# Mutating a nanobody against the Tol-pal system-associated acyl-CoA thioesterase

The target thioesterase, from Gammaproteobacteria: MGAPPEFSLPVRVYIEDTDAGGIVYYVNYLKFMERARTEYLRSFGYQHYALADEDFQFVVHSCEVRYLKPARIDDALHVTAALARIGRAGLDFVQQVRRDGELLCEGRVKVACVRASDLVPRALPTALRSAMQAAS

The starting nanobody, numbered sequentially rather than by an antibody scheme: QVQLQESGGGLVEAGGSLRLSCLGSGLIDSVYEMGWFRQAPGKEREFVASIWRLFRETNYADSVKGRFTISRDNAKNTVYLQMSSLKPEDTAVYYCAGRRGINRYVWGQGTQVTVSS

Modelled complex:
């Protein structure tokens, strides 16, 4: 049972991402993960400005992170995004930050699908749910 | 590539205990959740228990809650299933599984557990 490669976004650590010691400040891992989720969803045709004909968007409900090893200035990272669950009105992501295959950070990020107009929870659009299920 | 090797199966009397082990190798960090499924003759493979590799979360099928305990030793890349109060209906081939996505599993070859009356 072969599976396609995990979605991964290359990220270079810049000085702006680091604290005084040249180590990535912990909140910036969340920014890297957000970029990866954005590009993952883009691969299914979700571009929030290009898909404005649907009244929905994603907001982060909760996040849990384990910081295992530090990333440093100028590191070349790969930030993954994989679905662990596709719910009625939300998605559970598992995401990893790696350097040369070494795991530096892992997160579980729950996002909720909401109506873009008023941020009230709503079901995932049927076409998007089906595409993500087929690709999973 | 991830490889999983089960061990610890065997024959045990009802009410007895048995501990299964699953050793992971290769790109094991690509697996975020590990667990056990079982398949009895003529039945479909069913979920037994799972544990997240880096987070404090375990899940159990209702049929094994209170009798089975899943645990891990990340230094050894090993997941354990401690089975207690075994019943004849627990007889099955037990498969270790590593989860890489919602429907993306890597599977071990399985280990037979037989519970005699």
């Amino acid at each position: 049972m072969g599976a396609p490669p995990e979605f991964s976004l290359p990220v270079r650590v810049y000085i702006e991402d680091t604290d005084a010691g040249g180590i990535v400040y912990y909140v910036n891992y969340l920014k890297f993960m957000e970029r990866a989720r954005t590009e993952y969803l883009r691969s299914f045709g979700y571009q929030h400005y290009a898909l404005a004909d649907e009244d929905f968007q994603f907001v982060v409900h909760s996040c849990e992170v384990r910081y295992l090893k530090p990333a440093r200035i100028d590191d070349a990272l790969h930030v993954t995004a994989a679905l662990a669950r596709i719910g009625r009105a939300g998605l559970d992501f598992v995401q990893q930050v790696r350097r040369d295959g070494e795991l530096l950070c892992e997160g579980r990020v729950k996002v909720a699908c909401v109506r873009a107009s008023d941020l009230v929870p709503r079901a995932l659009p049927t076409a998007l749910r089906s595409a993500m299920q087929a690709a999973s | 590539q991830v490889q999983l090797q089960e061990s610890g199966g065997g024959l045990v009397e009802a009410g007895g205990s048995l501990r299964l082990s699953c050793l992971g190798s290769g790109l094991i960090d690509s697996v975020y959740e590990m667990g056990w499924f079982r398949q009895a003759p003529g039945k479909e493979r069913e979920f037994v228990a799972s544990i997240w590799r880096l987070f404090r979360e375990t899940n159990y099928a209702d049929s094994v809650k209170g009798r089975f305990t899943i645990s891990r030793d990340n230094a050894k890349n090993t997941v354990y299933l401690q089975m207690s109060s075994l019943k004849p209906e627990d007889t099955a081939v037990y498969y270790c599984a590593g989860r890489r996505g919602i429907n993306r599993y890597v599977w071990g070859q399985g280990t037979q557990v037989t519970v005699s009356s």

All structures and outcomes here are computed predictions, and none comes from a laboratory measurement.

## Y32T

What happens when the binder's Y32, in CDR1, becomes threonine? Predicted affinity decreases sharply relative to the starting design, which remains the template, meaning the best design so far. Y32 rests against target A84 and V94, and threonine is probably too short to cover this nonpolar patch. The variant cannot be placed reliably on the target.

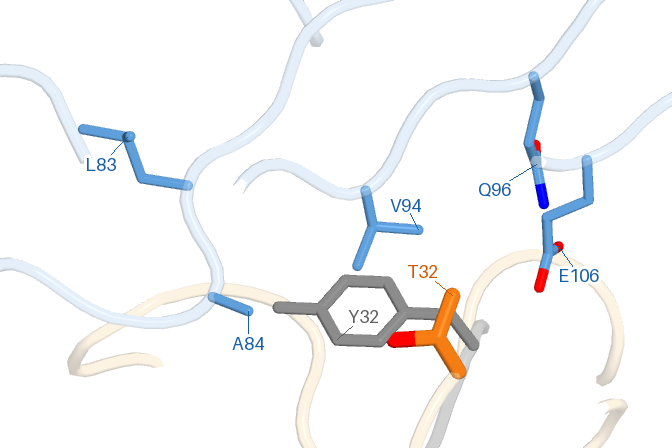
Y32T near target A84 and V94, with the old side chain gray, the new one orange and target residues blue. The close-ups each come from a single predicted structure, whose polar contacts are dashed; the text follows the consensus of the predictions, so the two can differ.

## F55L

How does leucine fare in place of F55, in CDR2? The mutation is predicted to be very harmful. F55 lies across two target strands, touching E64, V65, R66, E106, G107 and R108, while the variant has no dependable pose. Hydrophobicity alone seems insufficient without the broad, flat ring.

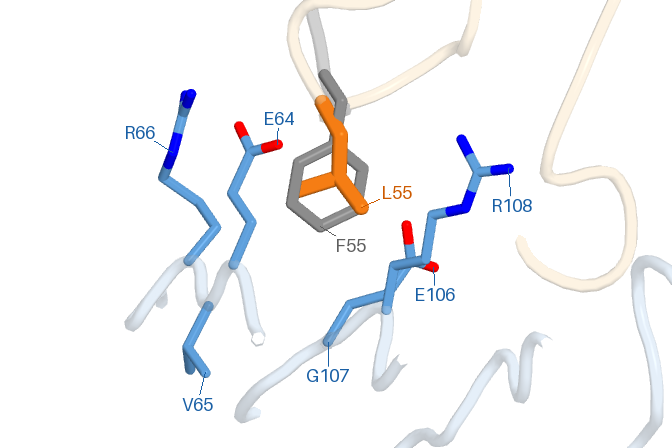
F55L beside target E64 to R66 and E106 to R108.

## F55H and R56I

What about histidine at 55, with isoleucine next door? This pair is expected to hurt. H55 hydrogen-bonds to target E64 and E106, but its packing narrows to E64 and R108, and binder W52 loses target A84. Position 56 only grazes the target either way. The new bonds may not repay the lost packing, though neither mutation is tested alone.

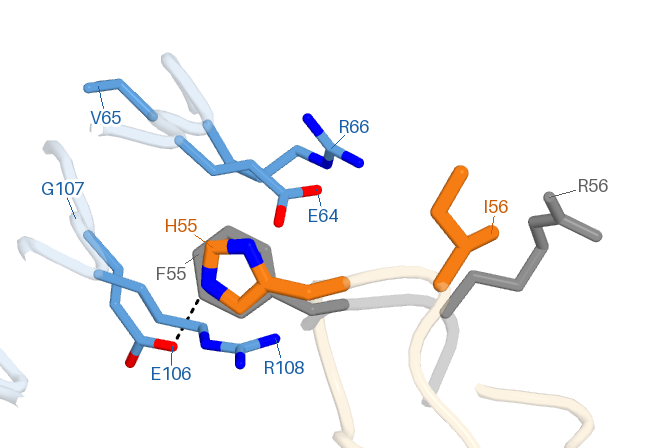
F55H and R56I with target E64, R66, E106 and R108.

## L54F and Y105R

What follows from L54F in CDR2 together with Y105R in CDR3? The variant is inferior by the score. F54 keeps the backbone hydrogen bond to target R66 and the contact with E106, and also reaches L68 and L103. Binder position 105 has no lasting contact before or after, while W52 again loses target A84. Wider contact at one position does not guarantee a better prediction.

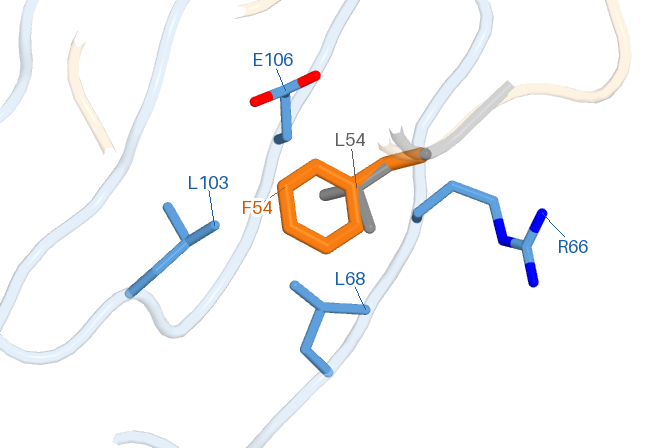
L54F among target R66, L68, L103 and E106.

## Y32D, F55Y and R99L

What if each CDR takes a mutation, with Y32D, F55Y and R99L? Predicted affinity decreases greatly, and no trustworthy complex emerges. In the template's pose, D32 would bring charge to nonpolar target A84 and V94, Y55 would add a hydroxyl against the strands, and L99 could not reproduce arginine's hydrogen bond to the target A84 backbone. Any of these could contribute.

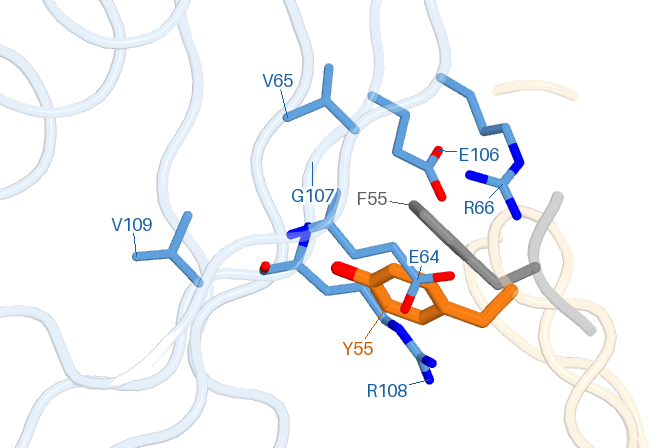
F55Y, with the variant laid onto the template's pose, near target E64 to R66 and E106 to V109.

## L54R, E57Q and I102S

How does the combination of L54R, E57Q and I102S compare? It is predicted to be harmful. R54 adds a salt bridge to target E106, but Q57 reduces the salt bridge with target R108 to a hydrogen bond. In CDR3, S102 retains the backbone bond to target L83 but gives up isoleucine's packing against A84, R85, I86 and S136. Together, the losses plausibly outweigh the new charge pair.

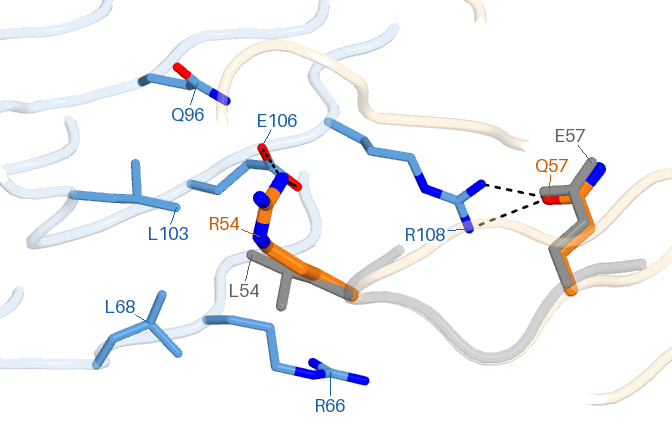
L54R and E57Q with target R66, L103, E106 and R108.

## F55Y

What does F55Y do on its own? Predicted affinity decreases, though less than with leucine. Y55 still lies against target E64, R66 and R108 and hydrogen-bonds to the backbone of E106 and R108, but packing with V65, E106 and G107 disappears. As with histidine, a polar ring appears to suit this site less well than phenylalanine.

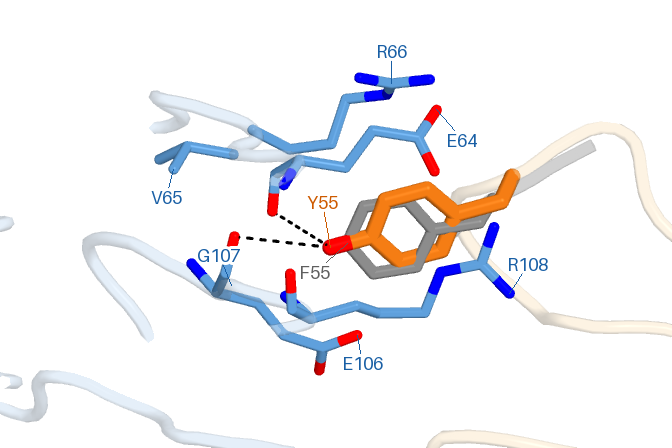
F55Y against target E64 to R66 and E106 to R108.

## F55S

And if position 55 holds a small, polar serine? The mutation is expected to hurt badly, and the binder's placement becomes uncertain. Serine presumably leaves bare the strand surface that F55 covers. Among the single mutations here, those that remove the ring cost the most.

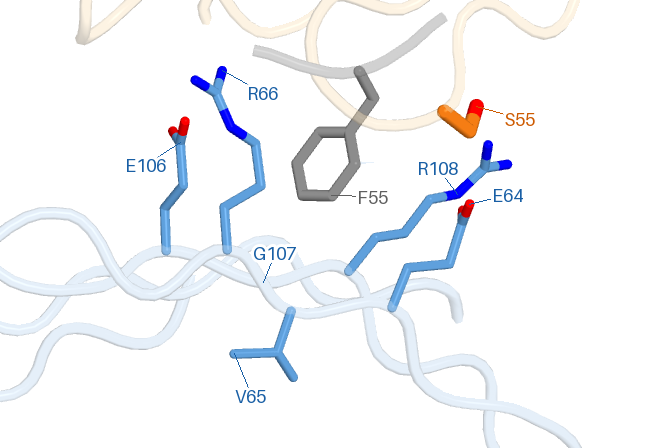
F55S alongside target E64, R66, G107 and R108.

## L54F, R56N and N103D

What happens when L54F comes with R56N and N103D? The set is predicted to be harmless but brings no clear gain, so the template stays. F54 touches target L68 and L103 instead of E106, while binder positions 56 and 103 lose only glancing contacts. Phenylalanine at 54 thus seems tolerable, at least in this company.

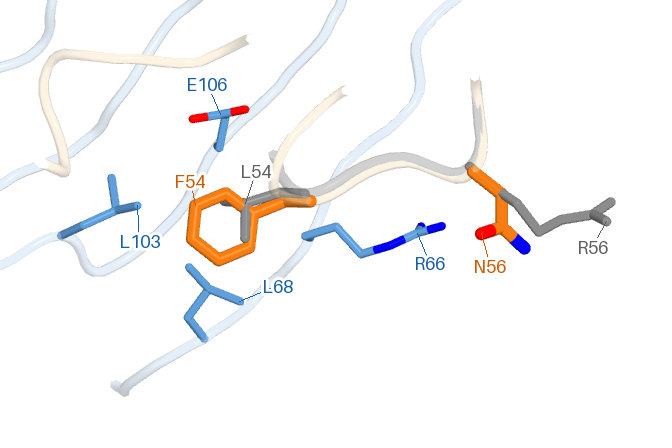
L54F and R56N near target R66, L68, L103 and E106.

## I102L

Does it matter if I102 becomes its isomer, leucine? Predicted affinity increases, and this variant becomes the template. L102 preserves the backbone bond to target L83 and the contacts with R85, I86 and S136, but leans on L83 instead of A84. Binder R99 now also presses against target A84. Moving the branch one carbon outward probably improves the fit.

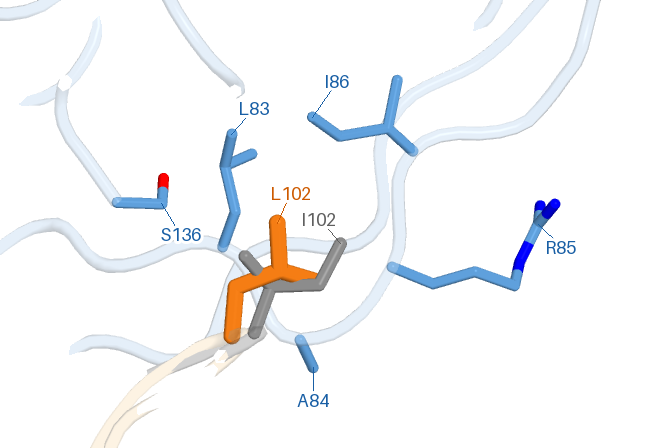
I102L beside target L83 to I86 and S136.

## I28T and L102I

What comes of pairing I28T with a return to isoleucine at 102? The result is inferior by the score. Position 28 has no stable target contact in either form. I102 shifts its packing from target L83 back to A84, and binder W52 and R99 stop packing against that alanine. This fits a preference for leucine, although I28T may contribute.

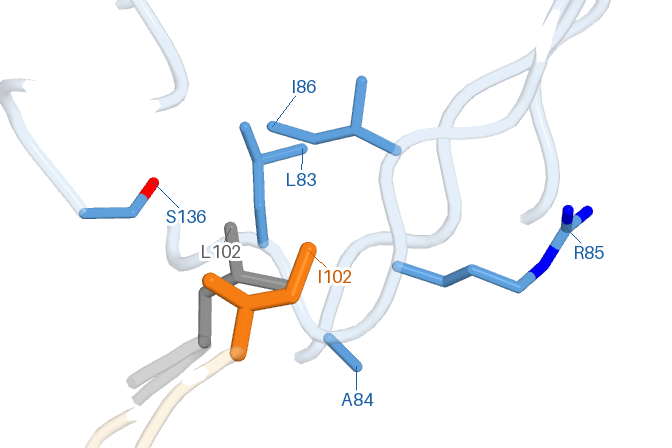
L102I with target L83 to I86 and S136.

## L27Q, V31L and E57D

How do L27Q and V31L in CDR1 fare alongside E57D in CDR2? Together they are predicted to be helpful, and all three enter the template. The shorter D57 maintains the salt bridge to target R108, Q27 brushes target R98 and G101, and position 31 still makes no steady contact. Binder L54 trades its backbone bond to target R66 for packing. These small shifts do not reveal which mutation matters.

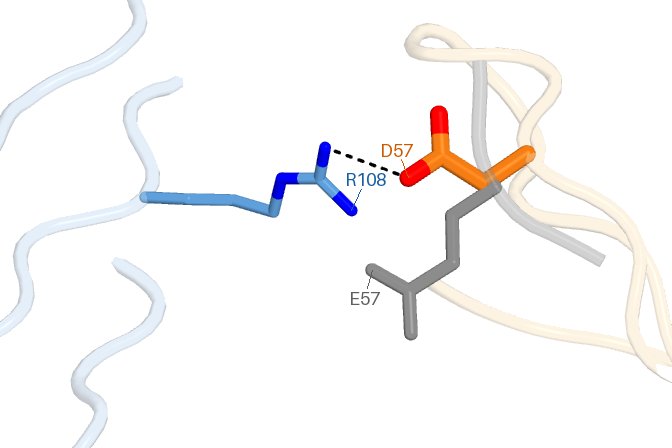
E57D next to target R108.

## Y32L, G101T and L102D

What is the effect of Y32L, G101T and L102D? They are expected to hurt severely, and the modelling yields no convincing pose. L32 removes the ring from target A84 and V94, D102 puts a charge where leucine meets target L83 and I86, and T101 adds bulk near target L83. Each is a plausible cause, but they cannot be separated.

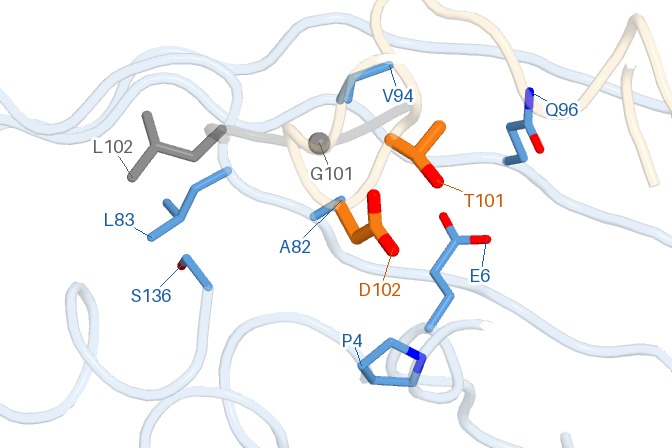
L102D and G101T, with the variant laid onto the template's pose, near target A82, L83 and S136.

## D29M and G101S

Where do D29M and G101S lead? The variant is far inferior by the score. M29 retains contact with target Q96 and L103 but loses aspartate's salt bridge and backbone bond to R98. S101 only skims the target, yet binder R99 loses its bond to target A84, and L102 its packing on target L83. The missing charge, a disturbed CDR3 or both may be responsible.

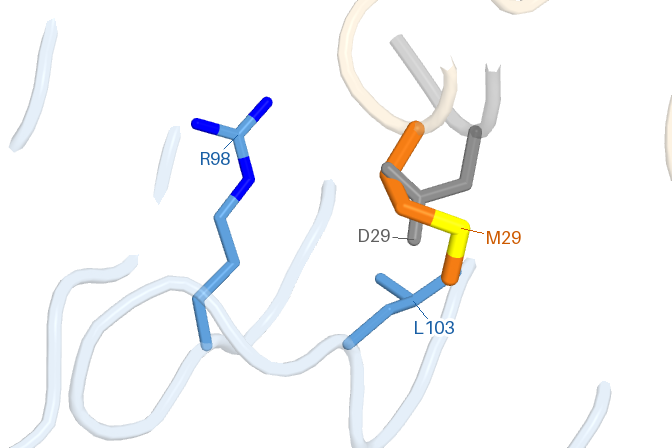
D29M beside target R98 and L103.

## L102W

What if position 102 grows to tryptophan? Predicted affinity decreases steeply. W102 keeps the backbone bond to target L83 and still meets R85, I86 and S136, losing only the packing on L83. That change hardly explains so large a drop, but the bulky ring may fit poorly where leucine sits.

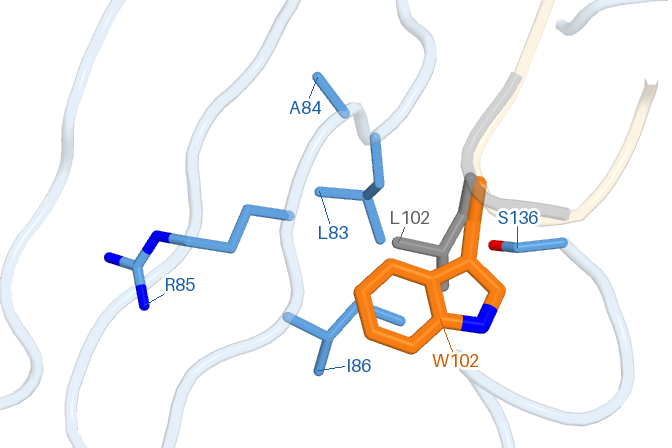
L102W near target L83 to I86 and S136.

## R104Y and Y105E

How does CDR3 respond to R104Y and Y105E? The variant is superior by the score and becomes the template. Y104 gives up arginine's contacts with target A3 and P4, and E105 only brushes A3, while binder L102 gains packing on target A84. The benefit may be indirect, through loop shape or charge, and belongs to the pair.

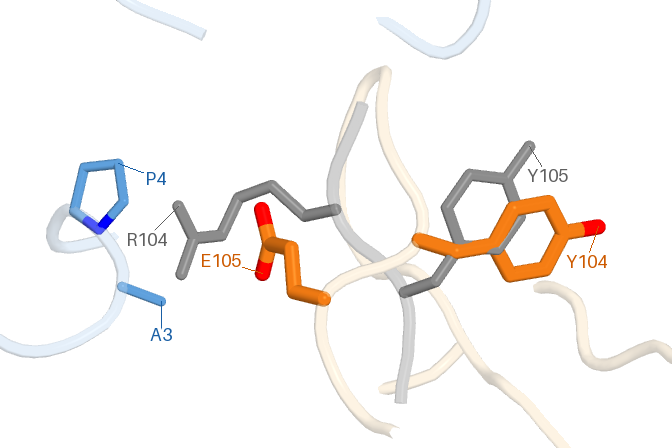
R104Y and Y105E with target A3 and P4.

## The resulting design

The best design carries L27Q, V31L, E57D, I102L, R104Y and Y105E. It is far superior to the start by the score, and its interface is modelled with confidence.

Its sequence: QVQLQESGGGLVEAGGSLRLSCLGSGQIDSLYEMGWFRQAPGKEREFVASIWRLFRDTNYADSVKGRFTISRDNAKNTVYLQMSSLKPEDTAVYYCAGRRGLNYEVWGQGTQVTVSS

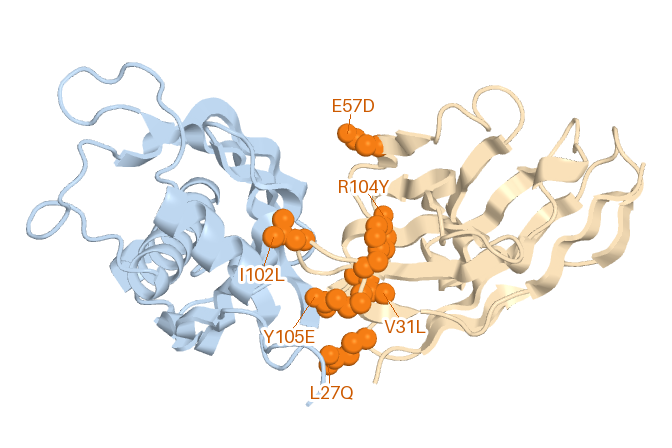
The whole final complex, with the target pale blue, the binder pale orange and side chains that differ from the start as orange spheres.

## What this target wants from a binder

The predictions favor closely fitting, largely nonpolar side chains on the target's strands. Binder position 55 does best with phenylalanine over target E64, R66 and E106 to R108. Position 102 does best with leucine, which lies along target L83 to I86 while its backbone bonds to L83. Position 32 favors tyrosine over target A84 and V94, and binder W52 and L54 add packing nearby.

Polar contacts complete the modelled interface: binder D29 pairs with target R98, an acid at 57 pairs with target R108, and binder R99 bonds to the target A84 backbone. Variants that remove these groups fare worse, although always alongside other mutations, and the same caution applies to keeping binder G101.

The predictions argue against removing the rings at 32 and 55, making 55 polar, or placing a very bulky residue, and probably a polar one, at 102. In these variants, added hydrogen bonds or salt bridges do not appear to make up for lost packing at 55 or 102.